The target was an IreB family regulatory phosphoprotein from unclassified Lachnospiraceae, possibly a single domain of it. Its site spanned two helical stretches and nearby loops, with hydrophobic side chains set among charged ones.

Target sequence: MASIDQTQFFKVEQERPLSASEILEIVYRANVEKGYDAVNQITGYLVSDDPTYITSHNDARKMVRRIERDEIIEELLLSYAKVKGWN

The binder was a 118-residue nanobody, starting from this sequence: QVQLVQSGGGLVQAGGSLRLSCAASVRLSSLILMGWYRQAPGKQRELVADILSSGSINYADSGKGRFTISRDNAKNTVYLQMNRLKPEDTAVYYCHALLYDPDDPDAWGQGTQVTVSS

The predicted pose of the binder on its target:
């Protein structure tokens, strides 16, 4: 296969990769379902790197292990720039 | 451990329809997503469709417009309605679930044969 790869991780099963948008959607909804201000909680996580800002409801806190904070911030900024027409 | 039990499938003429079912041993809200893959002989397993716990749906191009994924949360079951079937849809179809903990292995159904005769 091309290049890499069969590789050091020994993965034998295909996994469906999650996008930053999908992860955010799941985390946001879990916070809302638990009665939190989802924007406030996600912001707290992004600023502090403390995953306890994210509710454990529906294991949403574990979702942040699947993505880096800078990838989340990048997704948010790109989406905002698009809405504002900066491009 | 999450168990996925599939039903449906079988032999059908081209142009026909089948509905596949997959029942999970847990509430669907406790899974990131459920969906369907298929594997034809000599080919790699490919995504057909999935549905996130939020309700958002993805379809692969091969079945788009002909296949519909849906769920019944009360029955912990996901369905794939396949219409206007073609011989190239012949494959083993696998139900799949992605769990929240990335250290937990994905769940897979046992597979069901779908054979579409010309």
């Amino acid at each position: 296969m091309a290049s890499i790869d069969q590789t050091q991780f020994f993965k034998v099963e295909q996994e469906r990769p999650l996008s930053a948008s999908e992860i955010l959607e799941i985390v946001y909804r879990a916070n809302v379902e638990k009665g939190y201000d989802a924007v406030n909680q996600i912001t707290g996580y992004l600023v502090s790197d403390d995953p306890t800002y994210i509710t454990s409801h529906n294991d949403a806190r574990k979702m942040v292990r699947r993505i880096e904070r800078d990838e989340i911030i990048e997704e948010l900024l790109l989406s905002y720039a698009k809405v504002k027409g900066w491009n | 451990q999450v168990q996925l039990v599939q039903s449906g499938g079988g032999l059908v003429q081209a142009g026909g329809s089948l509905r596949l079912s997959c029942a999970a041993s847990v509430r669907l809200s406790s899974l990131i997503l459920m969906g369907w893959y298929r594997q034809a002989p000599g080919k790699q397993r490919e995504l057909v469709a999935d549905i996130l716990s939020s309700g958002s749906i993805n379809y692969a191009d091969s079945g788009k417009g002909r296949f519909t994924i849906s769920r019944d949360n009360a029955k912990n079951t996901v369905y794939l309605q396949m219409n206007r079937l073609k011989p190239e849809d012949t494959a083993v179809y696998y139900c799949h679930a992605l769990l929240y903990d990335p250290d937990d292995p994905d769940a897979w159904g046992q597979g069901t044969q779908v054979t579409v005769s010309s």

Numbering ran sequentially along each chain, not by an antibody scheme. Every structure and change in binding was computed, and none was measured. At the start, the binder's CDR1 lay against target Arg16, Leu18, Met63 and Arg66, CDR2 met Arg16 and the helix bearing Glu25, and CDR3 mainly covered the stretch from Asn58 to Arg66.

Predicted affinity following p.Leu98Met and p.Tyr100Pro, both in CDR3, turned out higher. Met98 kept leucine's contacts with target Leu18 and Arg66 and also reached Arg16. Pro100 gave up target Ile26 and Asn58 but retained Asp59, Met63 and a backbone hydrogen bond to Arg66, while binder Asp101 gained its own backbone bond to that arginine. Proline may have stiffened the loop favorably, though neither substitution was isolated. The pair became the baseline.

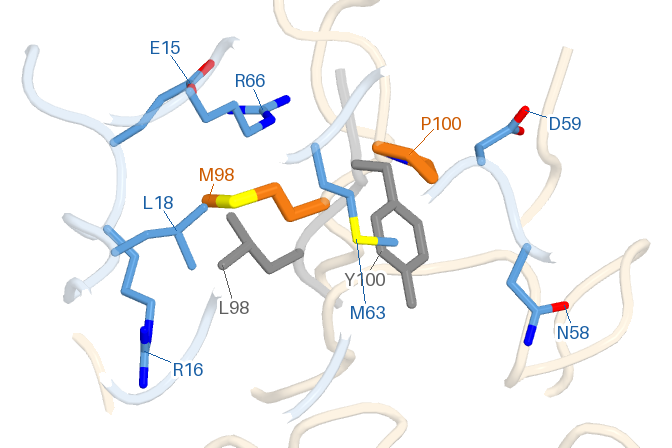
Substitutions p.Leu98Met and p.Tyr100Pro, with old side chains gray, new ones orange, and target residues including Arg16, Leu18, Met63 and Arg66 blue. Dashes in these pictures mark polar contacts in a single prediction; the text follows the consensus of the predictions, so the two can differ.

The takeaway for p.Ser29Asn in CDR1 was that predicted binding improved. Serine had only grazed target Asn58, whereas the longer amide also brushed Glu33 and Met63. Binder Arg27 gained a hydrogen bond to target Asn58, and binder Ser54 traded a backbone bond to target Arg29 for contact with Ile26, suggesting a partly indirect benefit. Asn29 was carried forward.

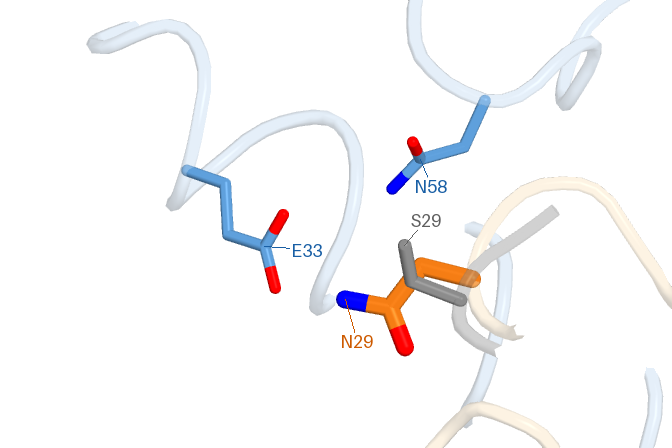
Substitution p.Ser29Asn beside target Glu33 and Asn58.

Grafting p.Ser30Val and p.Leu33Asp onto the baseline's CDR1 greatly loosened its modelled grip. Ser30 had skimmed target Asn58, Asp59 and Met63, and Leu33 had rested against target Arg16. Aspartate can pair with arginine, but the candidate could not be placed reliably, so no new contacts could be read. It was dropped.

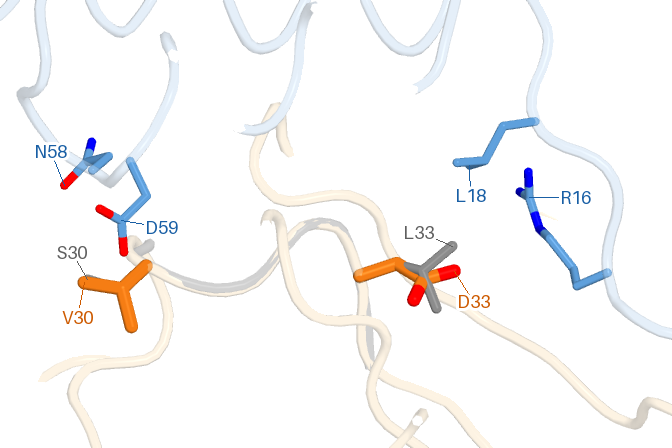
Substitutions p.Ser30Val and p.Leu33Asp laid onto the earlier pose, with target Arg16, Leu18, Asn58 and Asp59.

The binder with p.Leu33Tyr in CDR1 and p.Asp103Gly in CDR3 was a weaker predicted hit than the baseline. Tyr33 kept target Arg16 and added Leu18, and framework residues Tyr37 and Leu47 engaged that same arginine. Gly103, however, lost the salt bridge to target Arg65. Losing the charge pair, or making the loop more flexible, may have outweighed the gains. Neither substitution was kept.

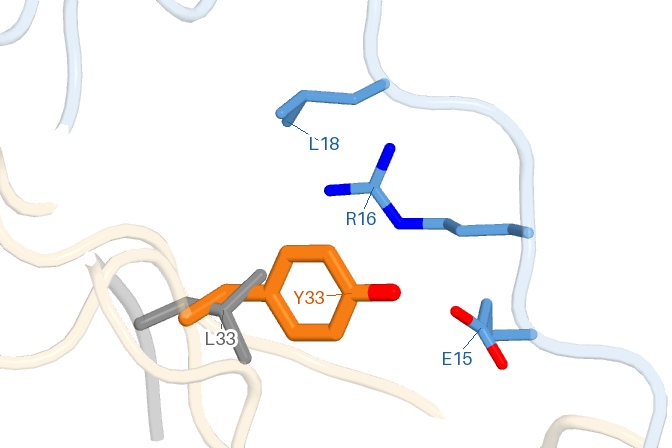
Substitution p.Leu33Tyr with target Glu15, Arg16 and Leu18.

The candidate carrying p.Ile32Leu in CDR1 and p.Pro100Tyr was predicted to bind far less tightly than the baseline. Leu32 exchanged target Leu18 for Ile26 while keeping Met63 and Arg66. Tyr100 matched proline's contacts, but binder Asp101 lost its backbone bond to target Arg66 while gaining a salt bridge to Lys62, and binder Arg27 released target Asn58. Altered loop geometry was a plausible cause, and the baseline stood.

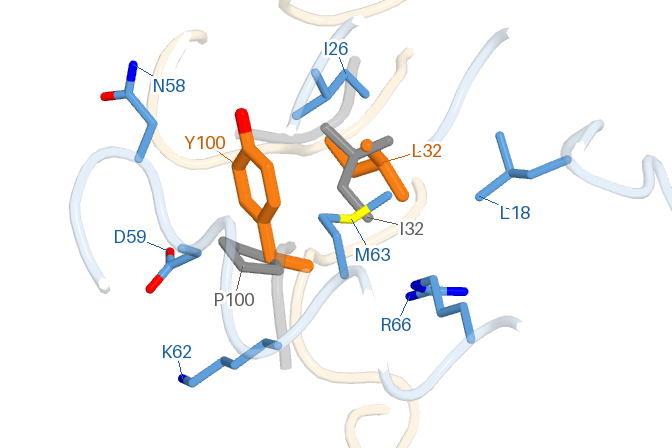
Substitutions p.Ile32Leu and p.Pro100Tyr among target Leu18, Ile26, Asp59, Met63 and Arg66.

Computed affinity following p.Asp50Glu in CDR2 and p.Leu99Ser in CDR3 turned out much lower. Asp50 had formed a salt bridge with target Arg16, and Leu99 a backbone bond with target Arg66. In principle both interactions could have survived, but no dependable complex emerged to show what changed. Both substitutions were discarded.

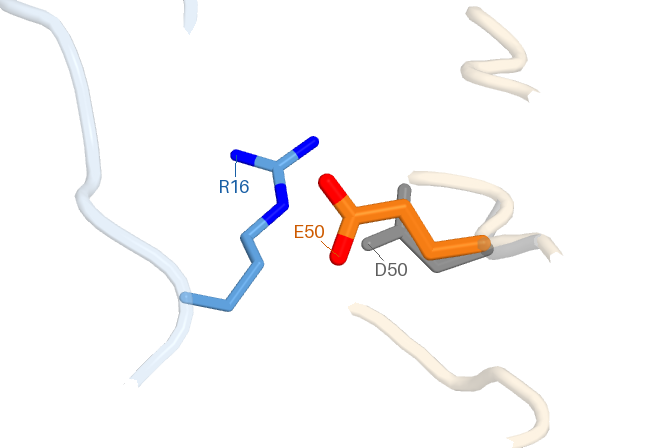
Substitution p.Asp50Glu overlaid on the earlier pose near target Arg16.

For p.Leu33Val with p.Leu99Met, the takeaway was that predicted binding deteriorated sharply. Valine shortened the side chain that had met target Arg16, and methionine replaced a leucine whose backbone had bonded to target Arg66. Although both stayed hydrophobic, the binder's placement became uncertain, leaving the loss unexplained and the baseline unchanged.

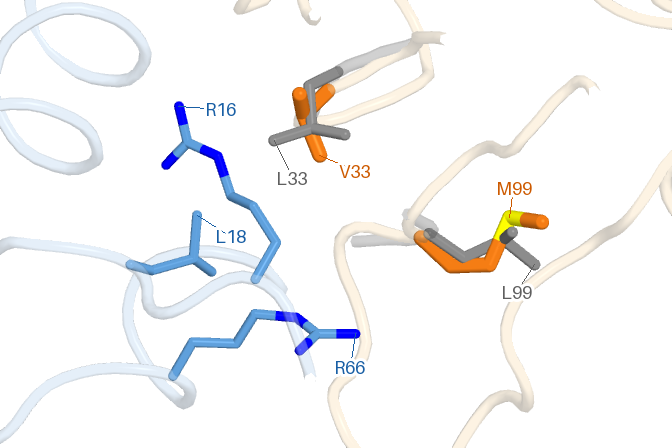
Substitutions p.Leu33Val and p.Leu99Met on the earlier pose, with target Arg16, Leu18 and Arg66.

Adding p.Arg27Gln in CDR1 and p.Pro100Thr to the baseline severely weakened its predicted grip. Gln27 lost arginine's hydrogen bond to target Asn58 and found no lasting replacement. Thr100 gained a hydrogen bond to target Asp59 and kept the backbone bond to Arg66, but no longer lay against Met63. Binder Asp101 also lost its backbone bond to target Arg66. Either the shorter, uncharged side chain at 27 or a less rigid CDR3 may have been responsible. Neither substitution was carried forward.

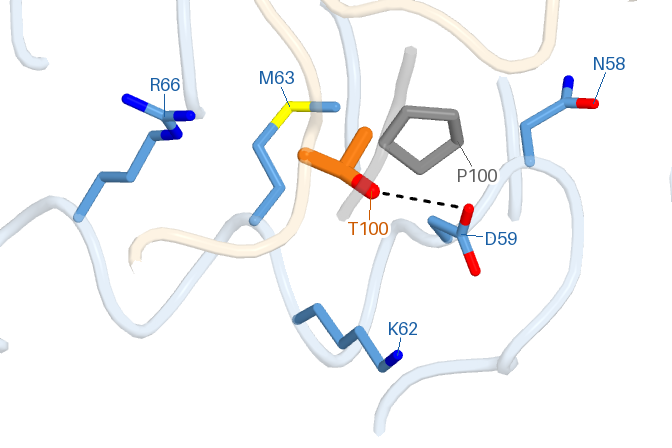
Substitution p.Pro100Thr with target Asn58, Asp59, Met63 and Arg66.

The binder with p.Ser30Arg and p.Leu33Pro was a far weaker predicted hit than the baseline, and no trustworthy arrangement was found. Arginine may have been too bulky where serine had lightly touched target Asn58, Asp59 and Met63, or proline may have distorted CDR1 beside target Arg16. The pair was set aside.

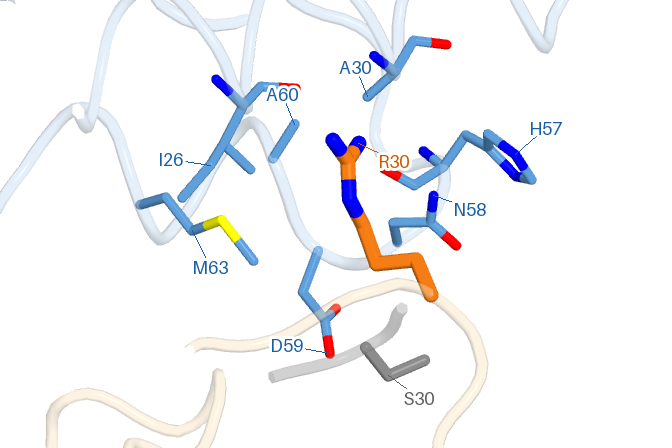
Substitution p.Ser30Arg placed on the earlier pose among target Ile26, Asn58, Asp59 and Met63.

The candidate with p.Ser56Tyr alone, in CDR2, was expected to bind much less tightly than the baseline. Serine had hydrogen-bonded to target Glu25, whereas tyrosine merely grazed Glu22 and Glu25. Binder Ser54 also lost its bond to target Glu25 and its contact with Ile26. The ring probably carried the hydroxyl too far out for a carboxylate that two short serines had shared. Ser56 stayed.

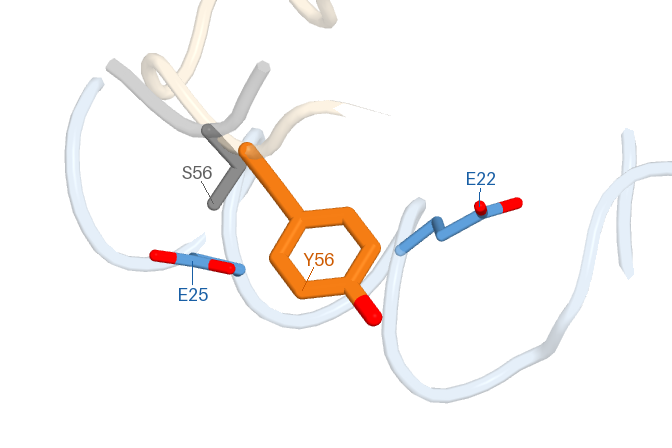
Substitution p.Ser56Tyr beside target Glu22 and Glu25.

Predicted affinity following p.Ile32Phe turned out far lower. Isoleucine had nestled among target Leu18, Met63 and Arg66, and a rigid aromatic ring probably exceeded the room there. The model settled on no reliable complex that could confirm this, and the substitution was rejected.

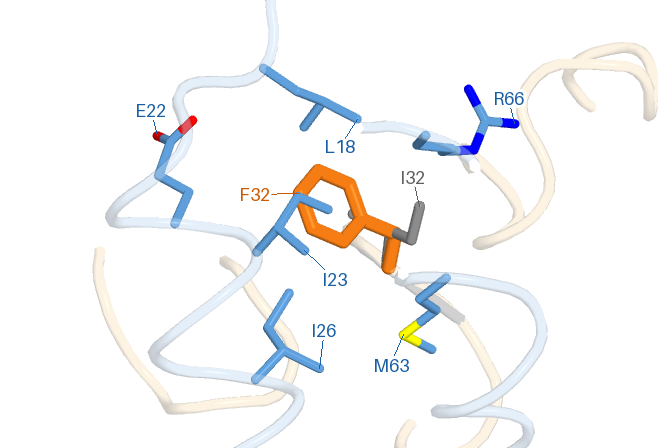
Substitution p.Ile32Phe superimposed on the earlier pose, with target Leu18, Ile26, Met63 and Arg66.

The takeaway for p.Leu31Ala in CDR1 and p.Ser56Trp was a steep fall in modelled binding, with no clear binding orientation. Leu31 had only brushed target Met63, while Ser56 had supplied a hydroxyl to target Glu25. The result echoed tyrosine at position 56, although a structural role for binder Leu31 could not be excluded. The baseline was retained.

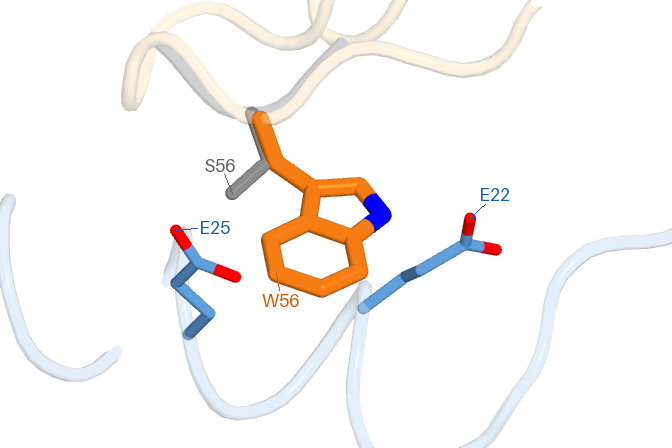
Substitution p.Ser56Trp laid onto the earlier pose near target Glu22 and Glu25.

Grafting p.Ile57Thr in CDR2 and p.Pro100Phe onto the baseline greatly loosened its predicted grip. Position 57 made no lasting target contact in either form. Phe100 preserved proline's contacts, yet the bonds from binder Asp101 to target Arg66 and binder Arg27 to target Asn58 vanished again. This suggested that proline's shape mattered, though Thr57 may have contributed. Neither was adopted.

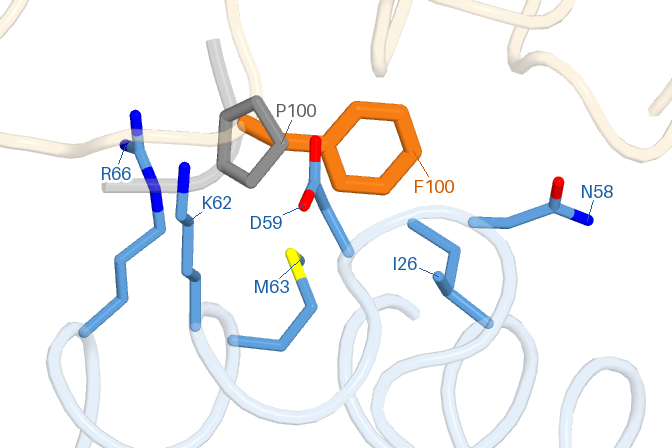
Substitution p.Pro100Phe with target Asn58, Asp59, Met63 and Arg66.

The binder with p.Ser53Arg and p.Ser54Asp in CDR2 was a much weaker predicted hit and could not be positioned with confidence. Ser53 had skimmed target Ile26, and Ser54 had hydrogen-bonded to target Glu25. Arginine may have crowded the helix, while aspartate would have faced a like charge. Both serines remained.

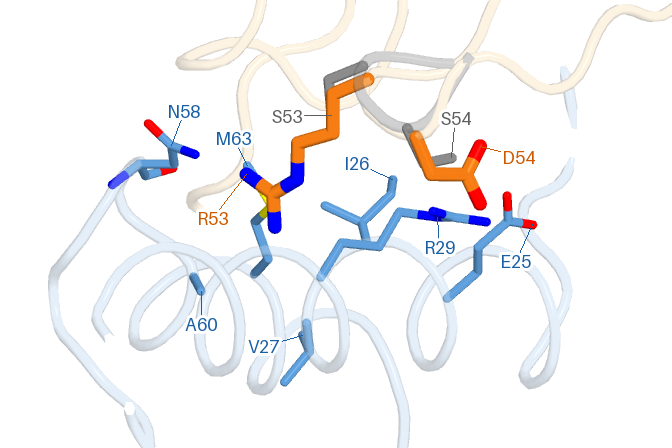
Substitutions p.Ser53Arg and p.Ser54Asp on the earlier pose, with target Glu25, Ile26 and Arg29.

The candidate with p.Asp101Ser and p.Asp106Ala in CDR3 was predicted to bind more tightly than the baseline. Ser101 replaced the salt bridge to target Arg65 with a hydrogen bond, touched Lys62 and kept the backbone bond to Arg66. Unlike aspartate, Ala106 settled against target Glu15, as did binder His96 with a hydrogen bond, perhaps because charge repulsion had eased. Binder Tyr37 bonded to the backbone of target Arg16, while binder Leu33 lost contact with that residue. Both substitutions were kept, their shares unresolved.

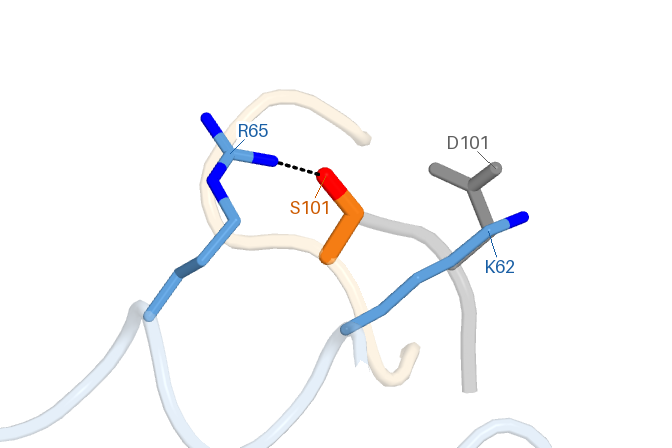
Substitution p.Asp101Ser beside target Lys62 and Arg65.

Computed affinity following p.Ile32Ala turned out higher. Isoleucine had touched target Leu18, Ile26, Met63 and Arg66, and alanine kept only Met63, but binder Asn29 gained a hydrogen bond to target Glu33. Taken with the phenylalanine result, this suggested that less bulk let CDR1 seat better. Ala32 joined the baseline.

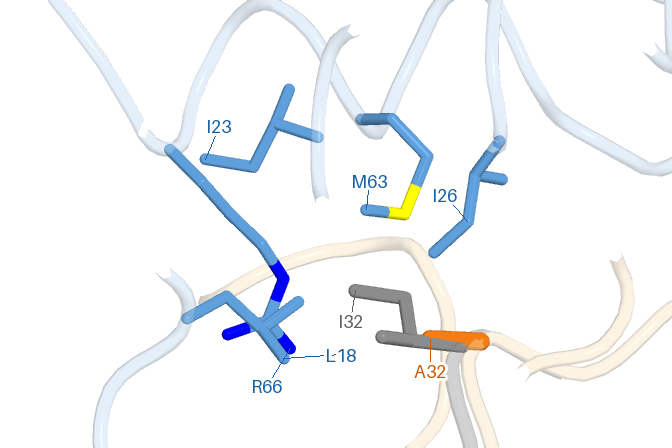
Substitution p.Ile32Ala among target Leu18, Ile26, Met63 and Arg66.

The best design combined p.Ser29Asn, p.Ile32Ala, p.Leu98Met, p.Tyr100Pro, p.Asp101Ser and p.Asp106Ala. It was predicted to bind far better than the start, with a confidently modelled interface.

Final sequence: QVQLVQSGGGLVQAGGSLRLSCAASVRLNSLALMGWYRQAPGKQRELVADILSSGSINYADSGKGRFTISRDNAKNTVYLQMNRLKPEDTAVYYCHAMLPSPDDPAAWGQGTQVTVSS

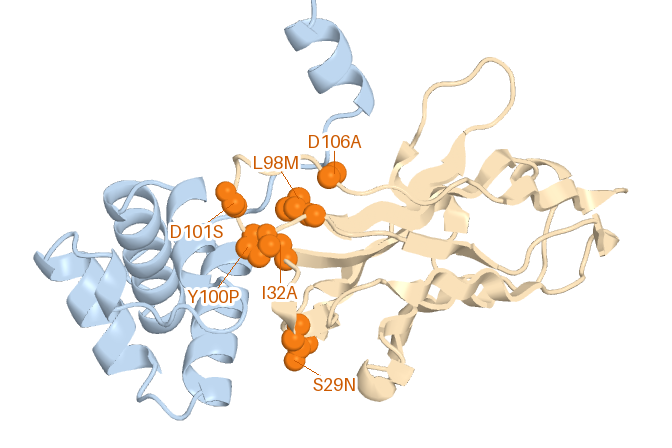
The whole final complex, with the target pale blue, the binder pale orange and side chains that differ from the start as orange spheres.

The predictions favored a CDR3 whose backbone at positions 99 to 101 bonded to target Arg66, with hydrophobic Met98 against target Leu18 and rigid Pro100 against target Asp59 and Met63. Polar Ser101 and acidic Asp103 suited target Arg65, and small, neutral Ala106 suited target Glu15, although this evidence came from paired substitutions. Binder Asp50, helped by framework Tyr37 and Leu47, held target Arg16, while short hydroxyl side chains at binder positions 54 and 56 served target Glu25. In CDR1, the models preferred an amide at 29 and a small side chain at 32. They most clearly disfavored aromatic bulk at 32 and 56, and also every pair that replaced binder Leu33, Leu99 or Pro100, or put charges at 53 and 54.